User: What surface of the target does this antibody Fv cover?
Target, a TIGR02265 family protein from Archangiaceae: MTGDEKHMKDLTALPHSPPHGSEEELRGLLSALPEKAAVRGMLLNAVLEVVRQRGGEAAVQQCLATLGEKQFLDFFSYSSGKYLEVLYAAARLGGGDKEDFETALRHLGQQAAENFLVSAAGRTLLVLVQGDPHRLLNRLPWAILVGVSGVEVDVRTTGPWSGVLTVKGDFSPRPFVEGGFLATFEAAKVNGAKVRSWQVEPGVNAYELSWA
Starting design: VH: EVQLQESGPSLVKPSQTLSLTCSVTGDSLTDDYLSWIRKFPGNKLEYMGYITYDGDTGYHPSLKSRISITRDTSKNQYYLQLNSVTTEDTATYYCASGELAVWGAGTTVTVSS VL: DIVLTQSPATLSVTPGDSVSLSCRASQSVNYELHWYQQKSHESPRLLIKYAIVLESGIPSRFSGSGSGTDFTLSINSVETEDFGMYFCQQFDSNLFTFGGGTKLEIK

The two are predicted to dock like this:
């Protein structure tokens, strides 16, 4: 890791960086999305279930109405913009004023991954890996590409107990993805899992996964 | 354990409306959608469209002007209506669950004079 | 429309042979591809989901591989009950499409 690690500048260091969780931040992310960026309805529904858990059916219906949708069908494809809007809506419902937005995103990622892992695709992932962290690491590209279009995913082993995923076309908030990976390793019964991430360049994120 | 069974006429005359029923047993499709697919002579399959439990539909663009998919949730039944049929609509018609994991047995419909 | 091209159109084999059936997509469908078997007078049966995942209850002699545009269904040691039609189906786009099929028949 250390020899090949790149430290990316924090883009929020610009003179007028929008506050985390603000509408300005969200609009900036939406404007940066590639046209072909899309997600499966199953990922939207995993996050929407968190909206239901936090704000009830009324919150779900408000979110759907704002997006011009009556429902998301698990095997249909929807723009990644709708996904970002659901993520922000769900994260804003978490913790209220007492939880910083990055922590809210990490908790949201954990909950969304738990919801995904009870789906047919998620249960299949857990069966394929059989509690082996190396198998899990090597199956994460499949798990991502089942649910997300317009990205390229590469995985490499960096040691006997670590590896790095690099995701091109990744406009997802990194704390959300970190939380999701951590929850996935926990569900696979991997001890001592840790995740950290950094931006390699605009639209390219790296996620280092390690375990005991 | 969802089970699907198609029913309807085996022979329909050109220009008439083809009407088929899919009966769902063993469970309901409340969190899913019902699809109609047809297989032409020569083994070509065509996805025709879907309906959700709440009644939302989507149709294959080539069929949009003459297809209608409806349902009656109290009877756990789903319906396909195809207007103005021609001999090119001769096919085996199937209903299937949302991700096309469970299919009905199919019903063969011939369109001829 | 995403076009799926299956080859060969017909494959004649003796029971015990191992075979590979090809499905090629006109554009990338990632892993959003299913494989089906349809025997004479039966409904289609899902074999492989998400390109590589064996459906519950399907014999382990069946396997799927590939991603993007090139996909393979493999049958290790064909049994007599395996003869019939095989179709691939993509769901990357919301307009689902099917391949033209491969007929697996006894030599």
């Amino acid at each position: 890791m250390t020899g090949d690690e790149k430290h990316m500048k924090d883009l929020t260091a610009l003179p007028h960086s929008p506050p985390h969780g603000s509408e300005e931040e969200l609009r900036g992310l939406l404007s940066a999305l590639p046209e072909k960026a899309a997600v499966r309805g199953m990922l939207l529904n995993a996050v929407l279930e968190v909206v239901r858990q936090r704000g009830g059916e009324a919150a779900v219906q408000q979110c759907l109405a704002t997006l011009g949708e009556k429902q998301f069908l698990d095997f249909f494809s929807y723009s990644s913009g709708k996904y970002l809007e659901v993520l922000y809506a769900a994260a804003r419902l978490g913790g209220g004023d007492k939880e910083d937005f990055e922590t809210a995103l990490r908790h949201l990622g954990q909950q969304a991954a738990e919801n995904f892992l009870v789906s047919a695709a998620g249960r299949t992932l857990l069966v394929l890996v059989q509690g082996d962290p190396h198998r899990l690491l090597n199956r994460l590209p499949w798990a991502i590409l089942v649910g997300v279009s317009g990205v390229e995913v590469d995985v490499r082993t960096t040691g006997p107990w670590s590896g790095v995923l690099t995701v091109k076309g990744d406009f997802s908030p990194r704390p959300f993805v970190e939380g999701g990976f951590l929850a996935t390793f926990e569900a696979a019964k991997v001890n001592g899992a840790k995740v950290r991430s950094w931006q390699v360049e605009p639209g390219v994120n790296a996620y280092e996964l390690s375990w005991a | 354990e969802v089970q699907l069974q198609e029913s309807g006429p085996s022979l329909v005359k050109p220009s008439q409306t083809l009407s088929l029923t899919c009966s769902v047993t063993g469970d309901s499709l409340t969190d899913d959608y019902l699809s109609w697919i047809r297989k032409f002579p020569g083994n070509k399959l065509e996805y025709m469209g879907y309906i959700t439990y709440d009644g939302d539909t989507g149709y294959h663009p080539s069929l949009k002007s003459r297809i209608s998919i409806t349902r009656d949730t109290s009877k756990n039944q789903y319906y396909l209506q195809l207007n103005s049929v021609t001999t090119e609509d001769t096919a085996t018609y199937y209903c299937a669950s949302g991700e096309l994991a469970v299919w009905g047995a199919g019903t063969t419909v011939t369109v001829s004079s | 429309d995403i076009v799926l091209t299956q080859s060969p159109a017909t494959l004649s084999v003796t029971p015990g042979d191992s075979v590979s059936l090809s499905c090629r997509a006109s554009q990338s469908v990632n892993y959003e591809l299913h494989w089906y078997q349809q025997k004479s007078h039966e409904s289609p049966r899902l074999l492989i989901k998400y390109a590589i995942v064996l459906e519950s209850g399907i014999p382990s002699r069946f396997s799927g591989s590939g991603s993007g545009t090139d996909f393979t269904l493999s049958i290790n040691s064909v049994e007599t009950e395996d003869f019939g039609m095989y179709f691939c189906q993509q769901f990357d786009s919301n307009l689902f499409t099917f391949g033209g099929g491969t007929k697996l028949e006894i030599k």

Reply: It covers the target's stretch from Lys70 to Ser77, nearby Arg40, and a helical patch around Trp142. Numbering is sequential along each chain, not an antibody scheme. All structures and outcomes here are model predictions, so experiments might disagree.

User: What does asparagine in place of light-chain Phe91 do?

Reply: It is predicted to be neutral, so the starting sequence remains the working design. Phenylalanine packs against target Phe75 and hydrogen-bonds through its backbone to target Arg40. Asparagine makes no lasting contact, though new contacts elsewhere may compensate.

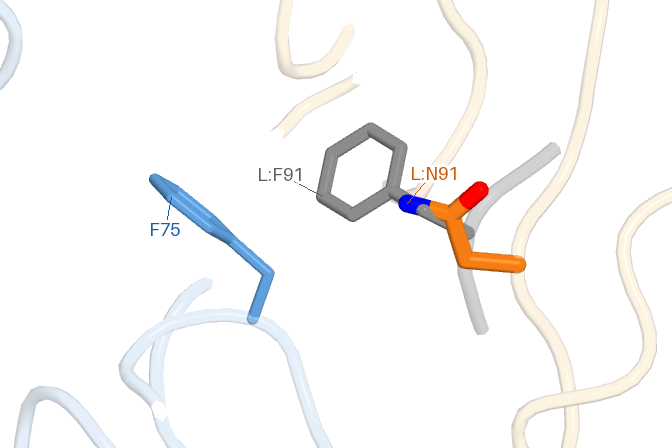
Asparagine in place of light-chain Phe91 near target Phe75, with old side chains gray, new ones orange and target residues blue. The close-ups each come from a single predicted structure, whose polar contacts are dashed; the description keeps to bonds found in a majority of the models.

User: And tyrosine in place of light-chain Phe91, with serine in place of light-chain Asn94?

Reply: This design scores far below the working design. Asn94 normally touches target Phe76 and hydrogen-bonds to target Ser77's backbone. The edited antibody has no reliably modelled placement, so contacts cannot explain the drop.

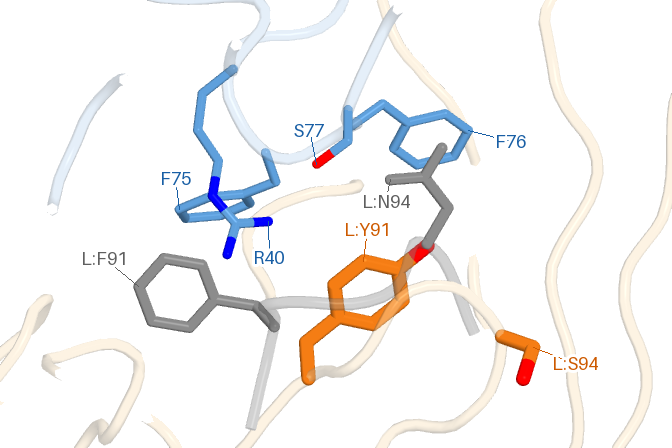
Light-chain Tyr91 and Ser94 with target Arg40, Phe75, Phe76 and Ser77.

User: What about glutamate in place of heavy-chain Tyr50, plus leucine in place of light-chain Phe91?

Reply: Predicted binding is weaker. Tyr50 lies against target Leu73 and Phe76, where a charge may fit poorly, but the new arrangement is too uncertain to blame either edit.

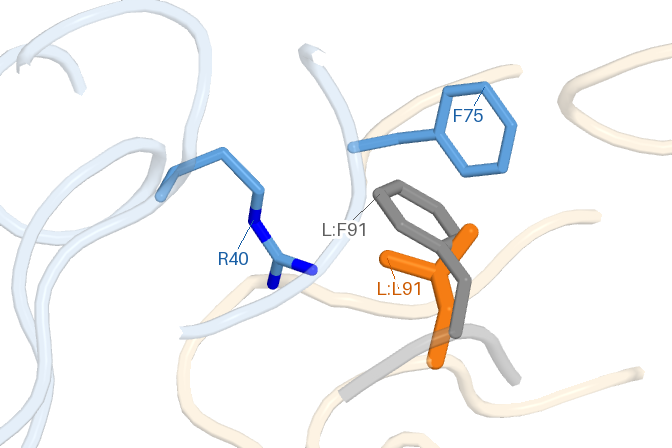
Leucine in place of light-chain Phe91, near target Arg40 and Phe75.

User: Tyrosine in place of light-chain Asp92?

Reply: The predicted effect is positive, and this becomes the working design. The salt bridge to target Arg40 goes, but the backbone hydrogen bond stays and tyrosine settles against target Ser149. That packing apparently outweighs the charge pair.

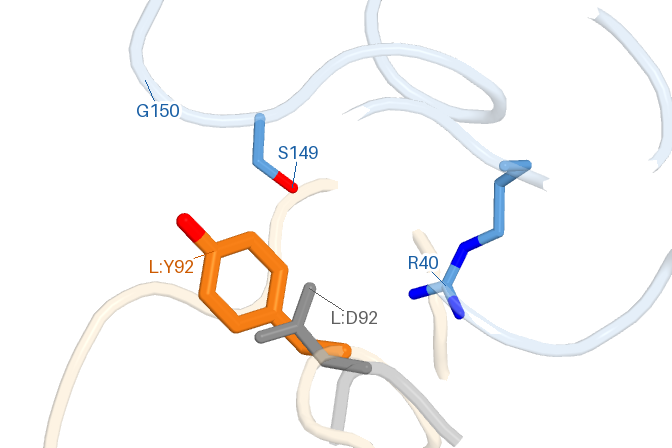
Light-chain Tyr92 with target Arg40, Ser149 and Gly150.

User: How does valine in place of heavy-chain Glu99 fare?

Reply: It scores below the working design. Both side chains in this third-loop position touch target Phe75, so the contacts leave the loss unexplained.

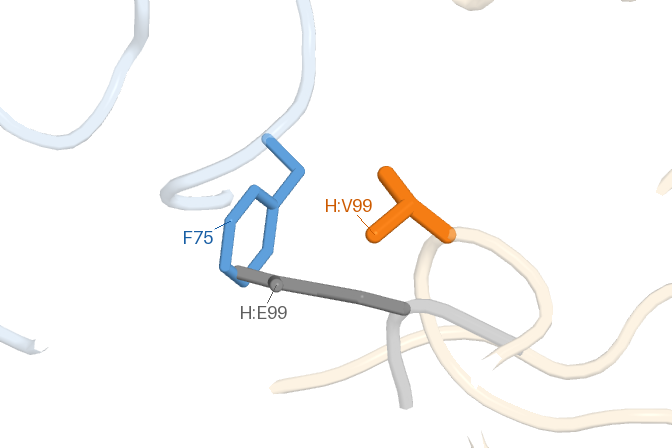
Heavy-chain Val99 beside target Phe75.

User: Suppose we put asparagine in place of heavy-chain Asp54 and asparagine in place of light-chain Lys49?

Reply: Predicted binding is much weaker. Asp54 only grazes target Gln71, and Lys49, in the framework, has no regular target contact. With no dependable model of the new complex, the cause is unclear.

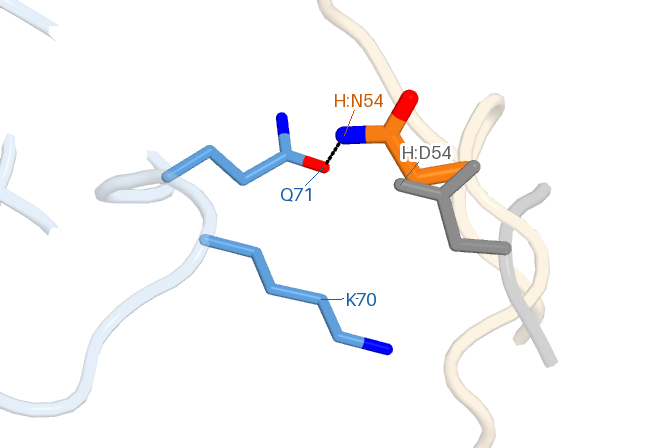
Asparagine in place of heavy-chain Asp54, near target Lys70 and Gln71.

User: What about isoleucine in place of light-chain Val29, with asparagine in place of light-chain Phe91?

Reply: This scores far above the working design and replaces it. Asn91 retains the contacts with target Arg40 and Phe75 and adds a hydrogen bond to Phe75's backbone, which a phenylalanine side chain cannot make. Neither residue at 29 steadily touches the target. Since asparagine was neutral earlier, Ile29 or Tyr92 may help position it.

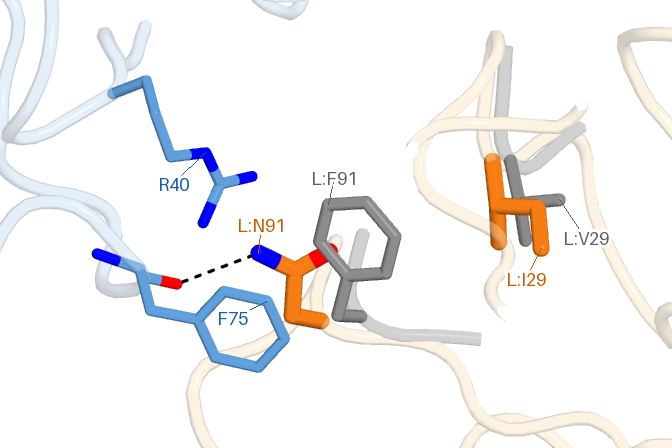
Light-chain Asn91 and Ile29 with target Arg40 and Phe75.

User: And phenylalanine in place of light-chain Asn91, plus proline in place of light-chain Phe96?

Reply: The pair is predicted to be strongly deleterious. Position 91 loses both its hydrogen bond and its packing with target Phe75, while proline gives up Phe96's contacts with target Phe75 and Phe76. Either loss could contribute.

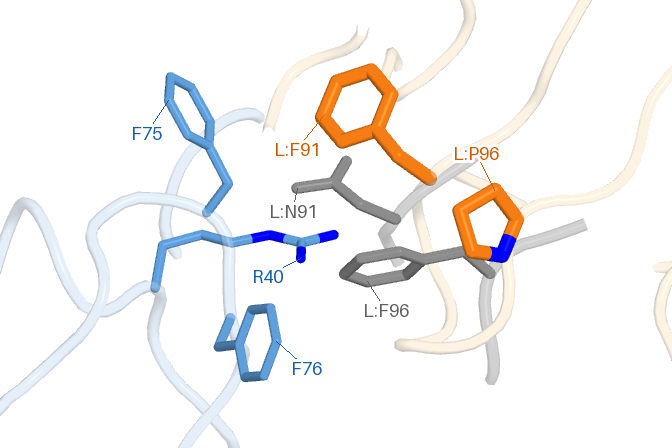
Light-chain Phe91 and Pro96 with target Arg40, Phe75 and Phe76.

User: Tyrosine in place of heavy-chain Asp54, together with aspartate in place of light-chain Glu32?

Reply: Predicted binding is stronger, and both edits enter the working design. Tyrosine rests against target Lys70 and Gln71, where Asp54 hardly reached. The shorter Asp32 keeps the salt bridge to target Arg40 but leaves target Val146. The ring's added packing may help, though neither edit is isolated.

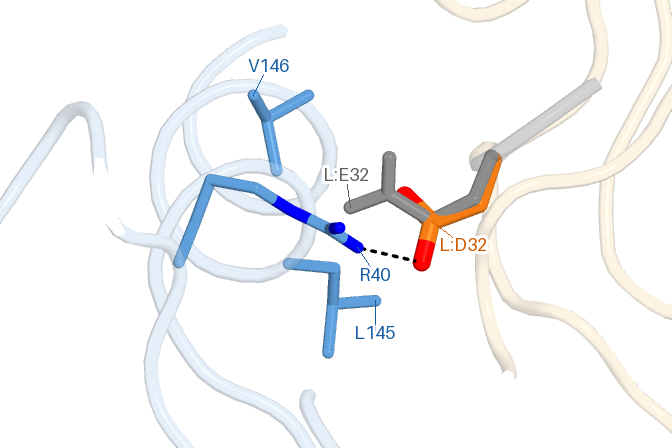
Aspartate in place of light-chain Glu32, with target Arg40, Leu145 and Val146.

User: What does leucine in place of light-chain Tyr31 do?

Reply: Its predicted effect is negative. Leucine still meets target Trp142 and Leu145, so no lost contact accounts for this. A flat ring may simply cover that patch better.

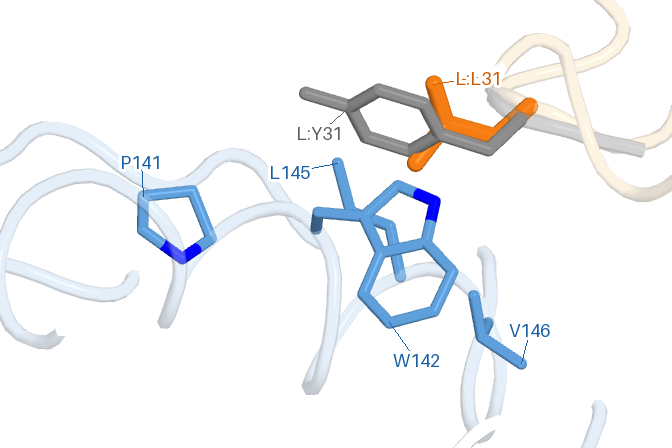
Light-chain Leu31 with target Pro141, Trp142, Leu145 and Val146.

User: And serine in place of light-chain Tyr50, with leucine in place of light-chain Phe96?

Reply: The design scores below the working design. Serine preserves the backbone hydrogen bond to target Trp142 but not the packing against Trp142 and Val146. Leucine loses hold of target Phe75 and Phe76. Both smaller side chains probably leave hydrophobic surface uncovered.

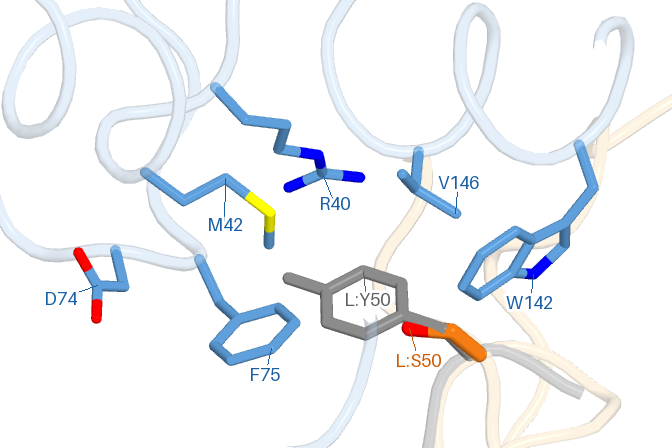
Serine in place of light-chain Tyr50, with target residues including Phe75, Trp142 and Val146.

User: Tryptophan in place of light-chain Asn94?

Reply: Predicted binding is far weaker. The hydrogen bond to target Ser77's backbone disappears, and tryptophan merely brushes target Phe76. Heavy-chain Leu100 and light-chain Gln89 also leave target Phe75, suggesting that the bulky ring disturbs the surrounding fit.

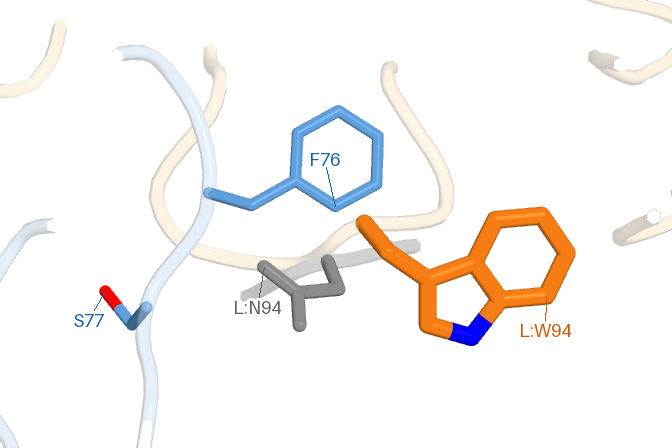
Light-chain Trp94 with target Phe76 and Ser77.

User: What about serine in place of heavy-chain Tyr54, plus aspartate in place of heavy-chain Glu99?

Reply: Together they are predicted to be neutral, and the working design stands. Serine scarcely reaches target Lys70 and Gln71. Aspartate still touches target Phe75 while avoiding glutamate's close approach to the like-charged target Asp74. Lost packing and reduced repulsion may cancel.

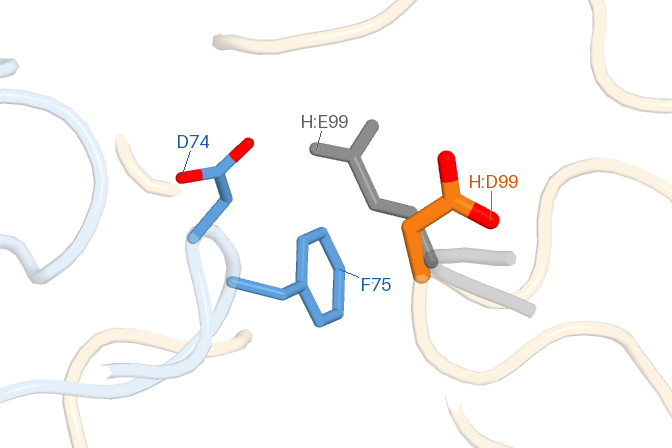
Aspartate in place of heavy-chain Glu99, near target Asp74 and Phe75.

User: And isoleucine in place of heavy-chain Glu99?

Reply: It is predicted to be deleterious, despite removing the like charge near target Asp74. Isoleucine touches target Phe75, but neighboring heavy-chain Leu100 no longer does. Given valine's result, this position may dislike branched hydrophobic side chains.

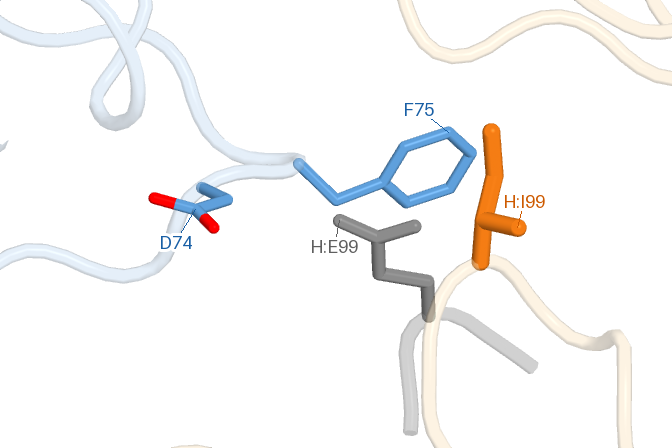
Heavy-chain Ile99 with target Asp74 and Phe75.

User: What does phenylalanine in place of light-chain Asn91 do alone?

Reply: Predicted binding is much weaker. The ring packs against target Arg40 and Phe75, but the hydrogen bond to Phe75's backbone is gone, as are that residue's contacts with heavy-chain Leu100 and light-chain Gln89. This isolates asparagine's importance in the current sequence.

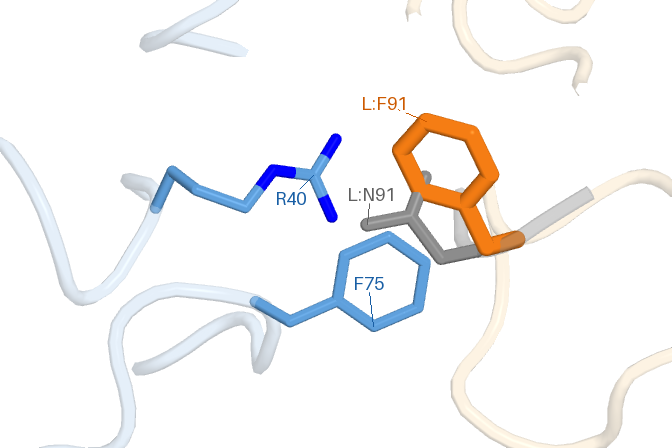
Light-chain Phe91 with target Arg40 and Phe75.

User: And threonine in place of light-chain Ile52, with methionine in place of light-chain Asn91?

Reply: The predicted effect is strongly negative. Threonine trades packing on target Trp142 for glancing contacts with it and Arg139. Methionine only skims target Arg40 and Phe75, losing both hydrogen bonds. Each edit plausibly contributes.

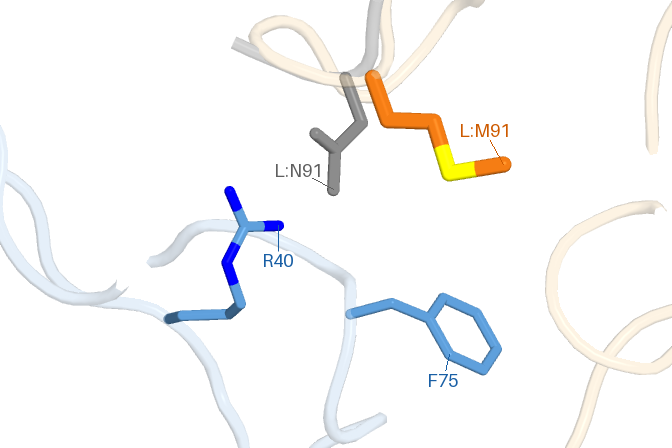
Methionine in place of light-chain Asn91, near target Arg40 and Phe75.

User: Which design is best overall?

Reply: The one with heavy-chain Tyr54 and light-chain Ile29, Asp32, Asn91 and Tyr92. Its interface is confidently modelled, and its predicted binding is far stronger than the starting design's.
Final design: VH: EVQLQESGPSLVKPSQTLSLTCSVTGDSLTDDYLSWIRKFPGNKLEYMGYITYYGDTGYHPSLKSRISITRDTSKNQYYLQLNSVTTEDTATYYCASGELAVWGAGTTVTVSS VL: DIVLTQSPATLSVTPGDSVSLSCRASQSINYDLHWYQQKSHESPRLLIKYAIVLESGIPSRFSGSGSGTDFTLSINSVETEDFGMYFCQQNYSNLFTFGGGTKLEIK

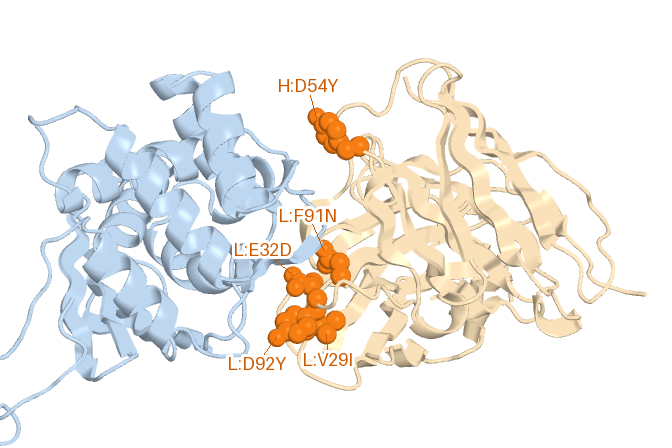
The whole final complex, with the target pale blue, the binder pale orange and changed side chains as orange spheres.

User: So what does this target want from a binder?

Reply: The predictions favor enclosing target Phe75 and Phe76 with side chains such as light-chain Phe96 and heavy-chain Tyr33, Tyr50 and Leu100. They also favor small amides that reach the target's backbone: light-chain Asn94 and, in the company of Ile29 and Tyr92, Asn91.

The target's Trp142 patch suits aromatic rings at light-chain 31 and probably 50. Target Arg40 pairs with an acid at light-chain 32, while light-chain 92 does better with tyrosine than aspartate. Heavy-chain 54 appears more tolerant.

The predictions argue against tryptophan at light-chain 94, large hydrophobic residues at light-chain 91 in this setting, and valine or isoleucine at heavy-chain 99. Designs that replace light-chain Phe96 also score lower, though always alongside another edit.